Designing an antibody Fv against 2,4-dihydroxyhept-2-ene-1,7-dioic acid aldolase

The site on this Alteromonadales aldolase, built from helices and their connecting loops, mixes nonpolar side chains with acidic ones. A binder gains by hiding the former from water, but pays for burying a carboxylate without a polar partner. The problem is to do both jobs on one surface.

The target sequence, which may be one domain of the enzyme, is: MKGMVFTEFMDMVEEVFSADILEDIIEKSELPNNGAYTAVGTYSHEEIVTMTANLSQIVDIPVATLLEIFGKHLFARFSERYPAFFADVSEPFEFLKNIDNYIHVEVRKLYPDAELPRFYHQQKSATELTMYYLSSRHFEDLAVGLIMGCLAHFKVTGEVCKTEGKYQGEEAIEITIKLF

The starting Fv is: VH: EVQLQESGPSLVKPSQTLSLTCSVTGDSITRNIPSWIRKFPGNKLEYMGYIIKIGITFYHPSLKSRISITRDTSKNQYYLQLNSVTTEDTATYYCASKYKSVWGAGTTVTVSS VL: DIVLTQSPATLSVTPGDSVSLSCRASQSVGEYLHWYQQKSHESPRLLIKYALQLESGIPSRFSGSGSGTDFTLSINSVETEDFGMYFCQQNGSANNTFGGGTKLEIK

Predicted starting complex, target first:
């Protein structure tokens, strides 16, 4: 896992909560590098799992809720950094249905050996989209947060729910988005 | 040492808005995760909600249509508003922080005609 | 909508007795279960966090056990200062919920 993910996580903790809480996480996690990540370095994903679990205990917020908060925040930063992805997109479902094309192409340019989550979709109406999340890493709560961030970027309100299900016989998380 | 103190009316009439203030001393509310809890007659506790630094709120679903948790960092205070109260909202109200698990002493509010 | 059921509702004991208080969740909350003590005219006090972890400053006669749906608070050799209400609380879902409480009283 590239150090950029770790520096983004640490920046999010400081922005969303505080520098004091970030310091507490680093101290409790007893990291090999004492939290000194470089963006281009490679580090174990176990270190970010440890920091997330410790954050959950320090702030008394479950990991699932923290991942949703971070997903929403991460999308906001993504949209500020990469406005070109939104230049010809006028509504959230158009963006979300093409997320595999945007994310897989760009991530593989930077990290050609990365294992990426797969997303499939079925749009049921102008106001309802189902996305199917398939990944061995089980970060579906982060995906829900990113979708919430996408709705916020397009200034649209809606409900985002997830349930266990299947896509073409394979186990998946069904994420249903209903616009208001 | 962090201390939390609730203040506000002890009696509110049905259909009115209940407004409470939590004053924090010994630390900044920006280093805390402000929350409100209430204890009903009969010793039942209900977690009403909380707010994080960037202004995102989490409310109990049964209260979502009539609750508001806000803060004023310059006064080191945070607030509870509960609209359209009924006699079932009679309780002792506590302010608390999820960070370091600190509680106020509580304030009793009666909703009665 | 996770319901926490505490039993017994009241437990009458003599100082020096050892006791166990039960909390059962209607669905799994993993490790996201906490224990509070509330004495008369005081605010709740955190005793055990995340099912097993003793809060700083809490006497070692208190301990927690369990995971998932079944949790226990144990008090080894009850002292006179331990009488009062005990609540479990979960935050493993979006809705934080409390149990109905167990009253620990002198026999």
């Amino acid at each position: 896992m590239k150090g950029m993910v770790f520096t983004e996580f640490m920046d999010m903790v400081e922005e969303v909560f505080s520098a004091d809480i970030l310091e507490d996480i680093i101290e409790k996690s007893e990291l090999p590098n004492n939290g000194a990540y470089t963006a281009v370095g490679t580090y174990s994903h176990e270190e970010i799992v440890t920091m997330t679990a410790n954050l959950s205990q320090i702030v008394d917020i479950p990991v699932a809720t923290l991942l949703e908060i971070f997903g929403k925040h991460l999308f906001a930063r993504f949209s500020e950094r990469y406005p070109a992805f939104f230049a010809d997109v006028s509504e959230p479902f158009e963006f979300l249905k093409n997320i595999d094309n945007y994310i897989h192409v760009e991530v593989r340019k930077l990290y050609p050996d990365a294992e990426l989550p797969r997303f499939y979709h079925q749009q049921k109406s102008a106001t309802e989209l189902t996305m199917y999340y398939l990944s061995s890493r089980h970060f579906e709560d982060l995906a829900v947060g990113l979708i919430m961030g996408c709705l916020a970027h397009f200034k649209v309100t809606g409900e985002v729910c997830k349930t266990e299900g299947k896509y073409q016989g394979e186990e998946a998380i069904e994420i249903t988005i209903k616009l208001f | 040492e962090v201390q939390l103190q609730e203040s506000g009316p002890s009696l509110v009439k049905p259909s009115q808005t209940l407004s409470l203030t939590c004053s924090v001393t010994g630390d900044s509310i920006t280093r805390n995760i402000p929350s409100w809890i209430r204890k009903f007659p009969g010793n039942k506790l209900e977690y009403m909600g909380y707010i994080i630094k960037i202004g995102i709120t989490f409310y109990h679903p049964s209260l979502k249509s009539r609750i508001s948790i806000t803060r004023d960092t310059s006064k080191n205070q945070y607030y509870l508003q509960l609209n359209s109260v009924t006699t079932e909202d009679t309780a002792t109200y506590y302010c608390a922080s999820k960070y370091k698990s600190v509680w106020g002493a509580g304030t009793t509010v009666t909703v009665s005609s | 909508d996770i319901v926490l059921t505490q039993s017994p509702a009241t437990l009458s004991v003599t100082p020096g007795d050892s006791v166990s208080l039960s909390c059962r969740a209607s669905q799994s909350v993993g490790e996201y279960l906490h224990w509070y003590q509330q004495k008369s005219h005081e605010s709740p006090r955190l005793l055990i966090k995340y099912a097993l972890q003793l809060e700083s400053g809490i006497p070692s006669r208190f301990s927690g056990s369990g995971s998932g749906t079944d949790f226990t608070l144990s008090i080894n050799s009850v002292e006179t200062e331990d009488f009062g209400m005990y609540f479990c609380q979960q935050n493993g879902s979006a809705n934080n919920t409390f149990g109905g409480g167990t009253k620990l009283e002198i026999k």

All structures and binding effects here come from a prediction model and its scoring of the interface, not from measurement. Numbering is sequential along each chain. Binder residues are marked VH or VL, and each variant is compared with the parent sequence, the best design up to that point.

1. The first variant combines VH Y50S, VH I52F and VL Y50R. In CDR-H2, VH Y50 rests on target I61, and VH I52 on target V16, F17 and I61. VL Y50, in CDR-L2, lies against target Q57 and hydrogen-bonds to D60 and the S56 backbone. The variant is predicted to bind far more weakly, and the parent stays. No reliable complex emerges. Removing one ring and adding another beside target I61 may spoil the nonpolar fit, although the three effects cannot be separated.

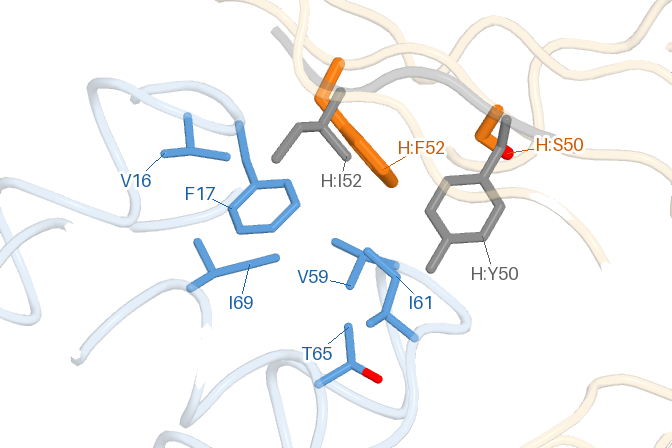
VH I52F and Y50S near target V16, F17 and I61, with old side chains in gray, new ones in orange and target residues in blue. Dashes in these pictures mark polar contacts in a single prediction; some don't hold up in repeat predictions, and the text doesn't count them.

2. VL N91V and VL A94E both alter CDR-L3. The asparagine hydrogen-bonds to the backbone of target D60, while the alanine makes no lasting contact. Predicted affinity rises, and both replacements enter the parent sequence. VL V91 only grazes target D60 and P62, as VL E94 does target T65. Meanwhile, VL H34 gains a hydrogen bond to target D60, and VL Y32 leaves target P62 and V63. The benefit may therefore be indirect, with the aspartate settling against a new partner.

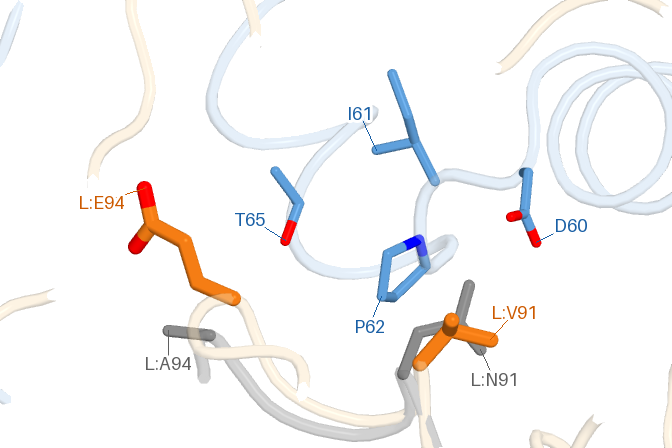
VL N91V and A94E beside target D60, P62 and T65.

3. VH S101R, in CDR-H3, and VL N96I, in CDR-L3, replace residues with no steady hold on the target. The pair is predicted to strengthen binding and is carried forward. VH R101 forms a salt bridge with target D60 and hydrogen-bonds to the Q57 backbone, whereas VL I96 merely brushes D60. VH K98 gives up its own salt bridge to that aspartate. Arginine is the likelier contributor, since its guanidinium group can serve a carboxylate and a carbonyl at once, but it is not tested alone.

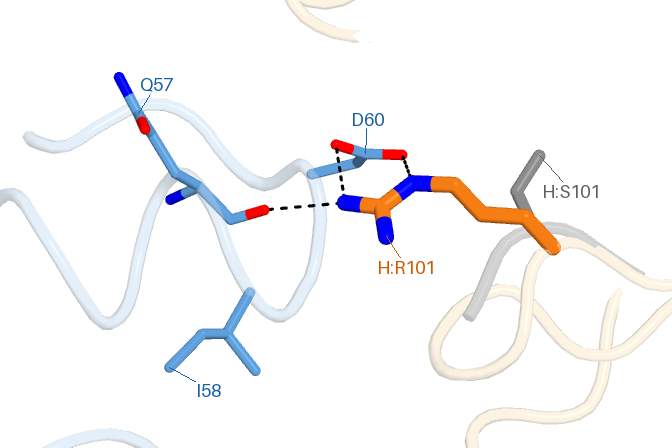
VH S101R with target Q57, I58 and D60.

4. Next come VH I52R, VH R101S and VL I96A. VH I52 now contacts target F17 and I69, VH R101 binds target D60 and Q57, and VL I96 sits at the edge of D60. Predicted affinity falls sharply, so the parent is retained. The model finds no dependable placement for this Fv. Earlier parents dock with serine at VH 101, which suggests that the reversion is not the whole cause. A charge at VH 52, among nonpolar side chains, is a plausible further penalty.

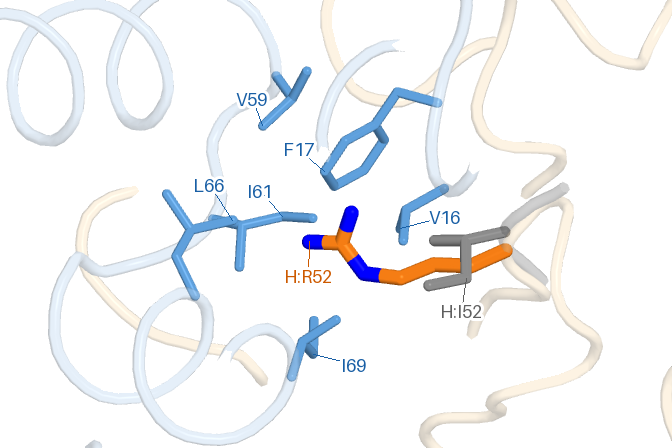
VH I52R, laid onto the parent's pose, near target V16, F17, I61 and I69.

5. VH I33Y, VH Y50M and VH F58D change three nonpolar contacts: VH I33, in CDR-H1, with target F17 and V59; VH Y50 with target I61; and VH F58 with target T65 and I69. This variant is far inferior by the score and is discarded. Its binding geometry is too uncertain to assign contacts. Tyrosine may crowd the space that isoleucine fills, while methionine and aspartate remove two aromatic surfaces.

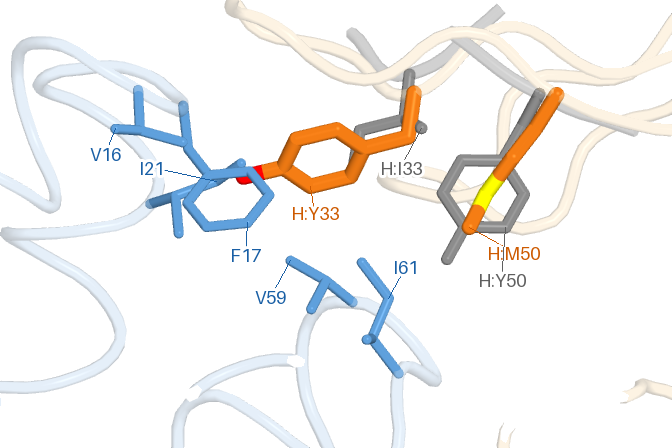
VH I33Y and Y50M, laid onto the parent's pose, near target F17, V59 and I61.

6. VH K53R is paired with VL V91H. The CDR-H2 lysine lies along target V16 and F17, hydrogen-bonds to the E14 backbone and makes a backbone-to-backbone bond with V16. The valine sits against target D60. The combination is predicted to weaken binding and is not kept. VH R53 preserves those contacts except the backbone bond to target V16. VL H91 touches target P62 and hydrogen-bonds to the D60 backbone, as the original asparagine did. A small nonpolar residue may suit VL 91 better, though the lost backbone bond could also matter.

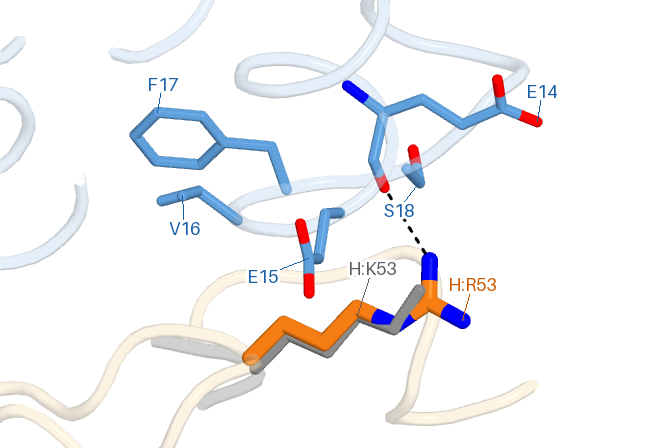
VH K53R alongside target E14 to S18.

7. This variant carries VH R31G, VH F58H and VL Y50G. In the parent, VH R31 of CDR-H1 forms a salt bridge with target D20, VH F58 covers target T65 and I69, and VL Y50 hydrogen-bonds to target D60 and the Q57 backbone. Predicted affinity is about the same, and the parent stands. VH G31 just reaches target F17, S18 and I21, and the other two new residues make no steady contact. The contacts do not explain why so much can be lost, but these interactions appear dispensable here.

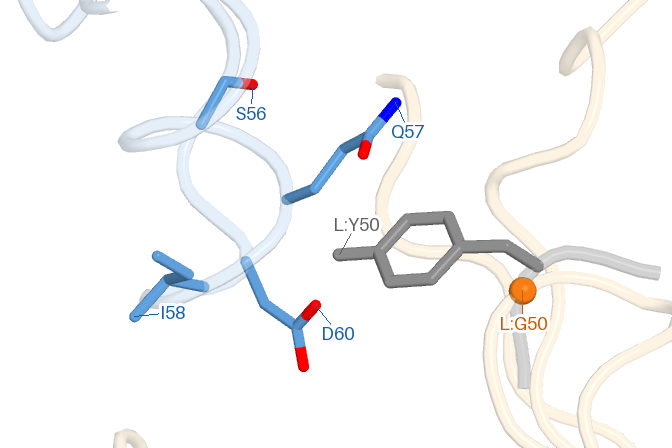
VL Y50G near target S56, Q57 and D60.

8. VH Y50N and VH K53N put asparagine in place of the ring on target I61 and the lysine along target E14, V16 and F17. The variant is predicted to bind more weakly and is set aside. VH N53 keeps the backbone bond to target V16 and trades the E14 bond for one to the F17 backbone. VH N50 loses touch with the target, and VH K98 also leaves target I61. Poorer cover of that isoleucine is a likely cost.

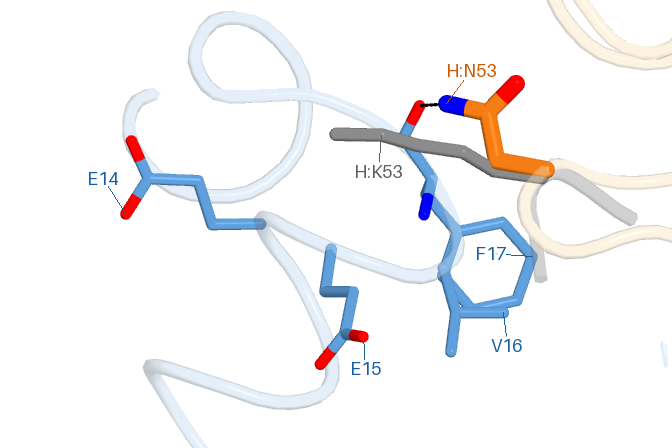
VH K53N alongside target E14 to F17.

9. VH R31N and VH K98N remove two positive charges. The arginine pairs with target D20, and the CDR-H3 lysine contacts target D60 and I61, with a hydrogen bond to the D60 backbone. The score shows little difference, so neither replacement is adopted. VH N31 hydrogen-bonds to target S18 and D20, and VH N98 still rests on D60. Neutral polar groups seem adequate, perhaps because VH R101 already answers the charge of target D60.

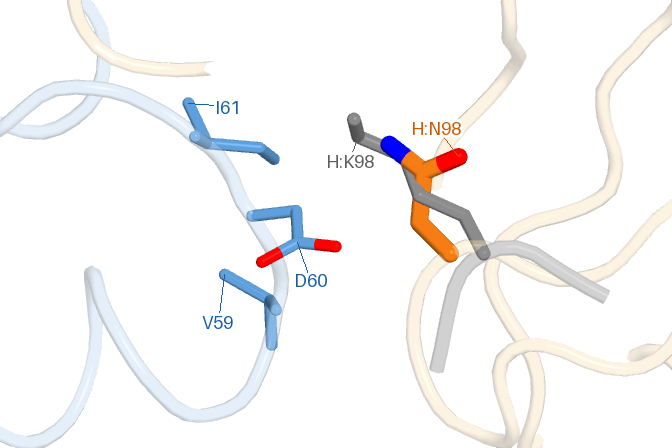
VH K98N beside target V59, D60 and I61.

10. VH R31N now accompanies VH F58V, replacing the partner of target D20 and the ring over target T65 and I69. Predicted binding is essentially unchanged, as is the parent sequence. VH N31 touches target D20 without a hydrogen bond. VH V58 falls short of the target, but VH I56 picks up target I69, which may compensate. Together with variant 7, this suggests that both positions are tolerant.

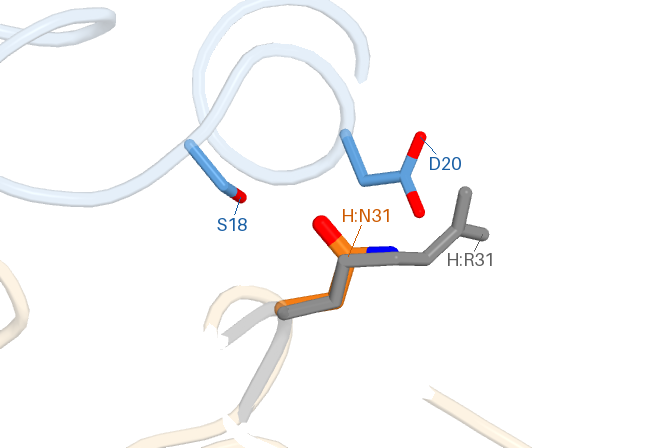
VH R31N with target S18 and D20.

11. The replacements here are VH T30I, VH Y50W and VH Y99F. VH T30 skims target F17 and S18, and VH Y50 contacts target I61. VH Y99, in CDR-H3, lies on target I21 and I58 and hydrogen-bonds to D24. Predicted affinity falls, and the variant is dropped. VH I30 remains marginal and VH W50 still meets target I61. VH F99 keeps the nonpolar contacts but has no hydroxyl for target D24. Either that missing bond or the bulk of tryptophan could be responsible.

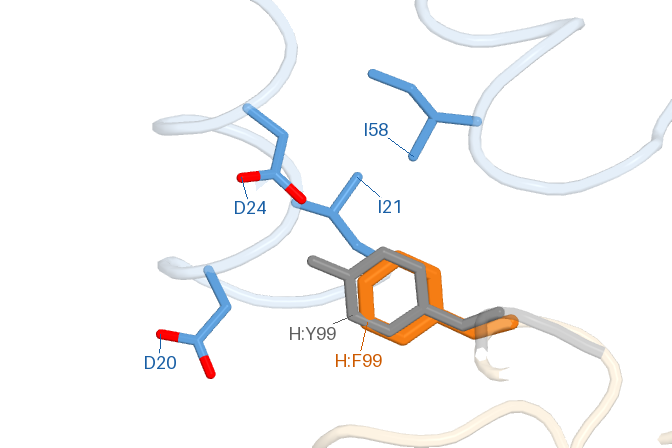
VH Y99F among target D20, I21, D24 and I58.

12. VH Y50W is combined with VH Y99K, again replacing the tyrosines that contact target I61 and target I21, I58 and D24. The result is inferior by the score and leaves the parent in place. VH K99 lies across target I21, I58 and V59 and forms a salt bridge with D24. VH W50 reaches target T65 as well as I61, but VH K53 loses its bonds to the target E14 and V16 backbone, gaining one to E15. Because the loss recurs even with a partner for D24, suspicion falls on tryptophan, which may displace CDR-H2.

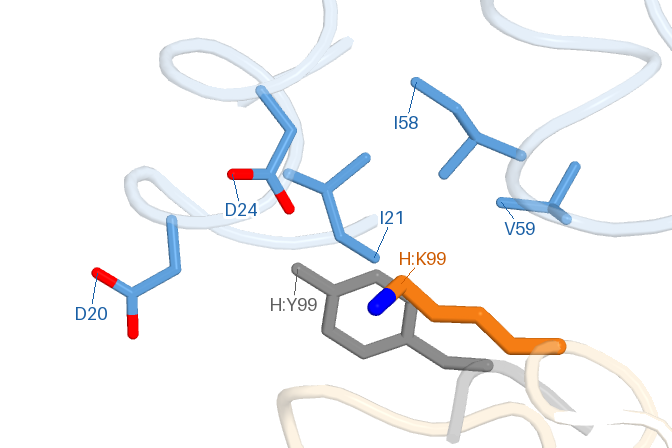
VH Y99K among target I21, D24, I58 and V59.

13. VH Y50K changes the ring on target I61, and VH I56Y changes a CDR-H2 residue with no persistent contact. The pair is predicted to weaken binding greatly and is rejected. VH K50 touches target I61 and hydrogen-bonds to the V59 and D60 backbone, while VH Y56 meets target I69. However, VH K98 loses its backbone bond to target D60 and its contact with I61. The new lysine may compete with it, and burying a charge beside isoleucine is probably costly.

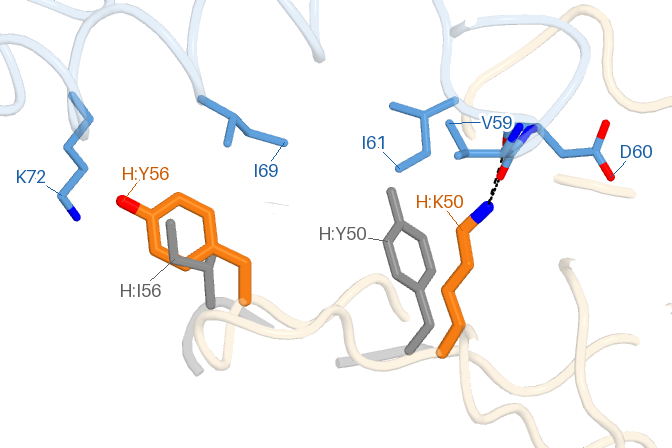
VH Y50K and I56Y near target V59, D60, I61 and I69.

14. VH T30D, VH I52L and VH I54L are made together. The threonine lightly touches target F17 and S18, VH I52 contacts target F17 and I69, and VH I54 contacts target V16. The variant is predicted to bind more tightly and becomes the parent. VH L52 spans target V16, F17 and I61, VH L54 moves to target E15, and VH I56 takes up V16. VH D30 stays peripheral. Leucine branches farther from the backbone than isoleucine and may fit this patch better, although no single replacement can be credited.

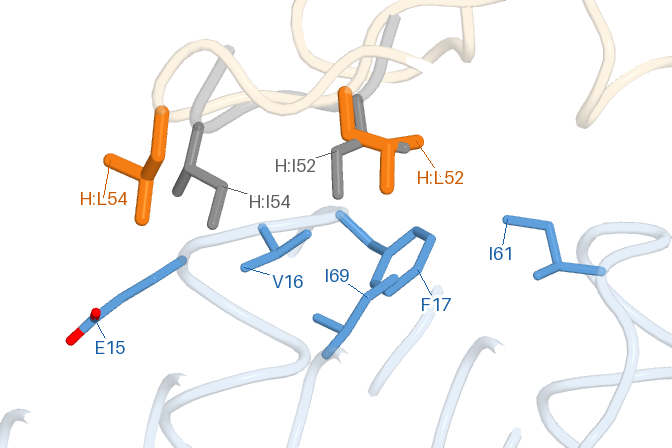
VH I52L and I54L near target E15, V16, F17 and I61.

15. VH K53R, VH K98N and VH Y99R alter the residues facing target E15 and V16, target D60 and I61, and target I21, I58 and D24, respectively. Predicted affinity holds about level, and the parent is kept. VH R53 retains the backbone bond to target V16, and VH N98 hydrogen-bonds to the target V59 and D60 backbone. VH R99 keeps the nonpolar contacts and forms salt bridges with target D20 and D24. These gains may be offset as VH R31 loses target D20 and VL E94 approaches the like charge of target E68.

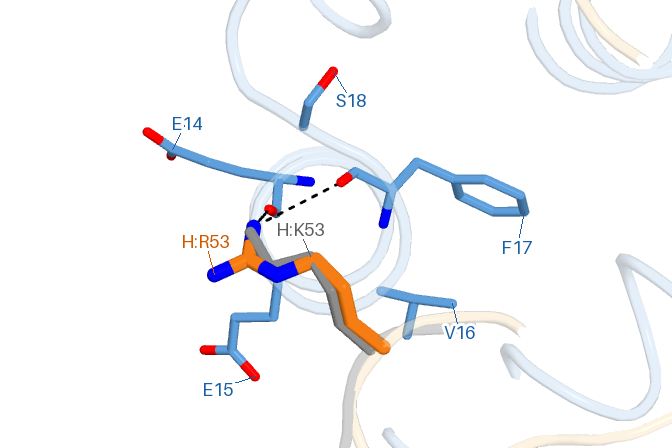
VH K53R beside target E14, E15, V16, F17 and S18.

The best design overall is variant 14, which carries VH T30D, I52L, I54L and S101R with VL N91V, A94E and N96I. Its interface is modelled with confidence, and it is predicted to bind far more tightly than the starting Fv.

Its sequence is: VH: EVQLQESGPSLVKPSQTLSLTCSVTGDSIDRNIPSWIRKFPGNKLEYMGYILKLGITFYHPSLKSRISITRDTSKNQYYLQLNSVTTEDTATYYCASKYKRVWGAGTTVTVSS VL: DIVLTQSPATLSVTPGDSVSLSCRASQSVGEYLHWYQQKSHESPRLLIKYALQLESGIPSRFSGSGSGTDFTLSINSVETEDFGMYFCQQVGSENITFGGGTKLEIK

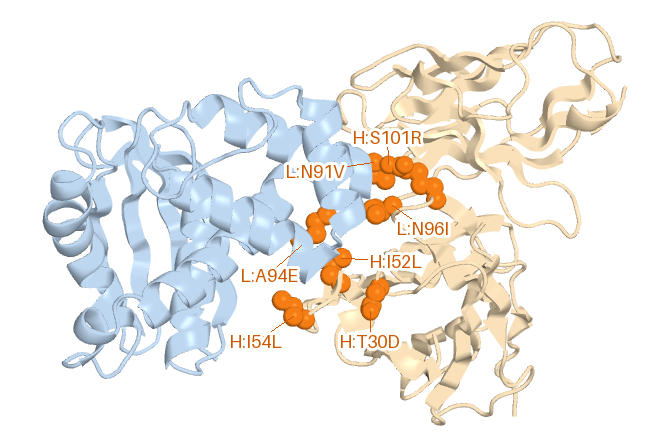
The final complex, with the target in pale blue, the binder in pale orange and side chains that differ from the start as orange spheres.

The predictions favor close nonpolar cover of target V16, F17, V59 and I61, supplied by isoleucine at VH 33, tyrosine at VH 50 and leucine at VH 52. Around target D60 they favor arginine at VH 101, histidine at VL 34 and a compact valine at VL 91. VH 99 appears to need a long or aromatic side chain that covers target I21 and I58 and offers a polar tip to D24. VH 53, as lysine or arginine, lies along the backbone around target V16. VH 31, VH 58 and VL 50 allow more freedom, and asparagine can serve at VH 98.

Since replacements are always tested in groups, each preference is an inference. The clearest warning concerns VH Y50: every variant that replaces it, whether with a smaller, larger or charged residue, is predicted to bind more weakly. The predictions also argue against a charge at VH 52, extra bulk at VH 33 or VH 52, and adding polar bonds at the expense of the nonpolar fit.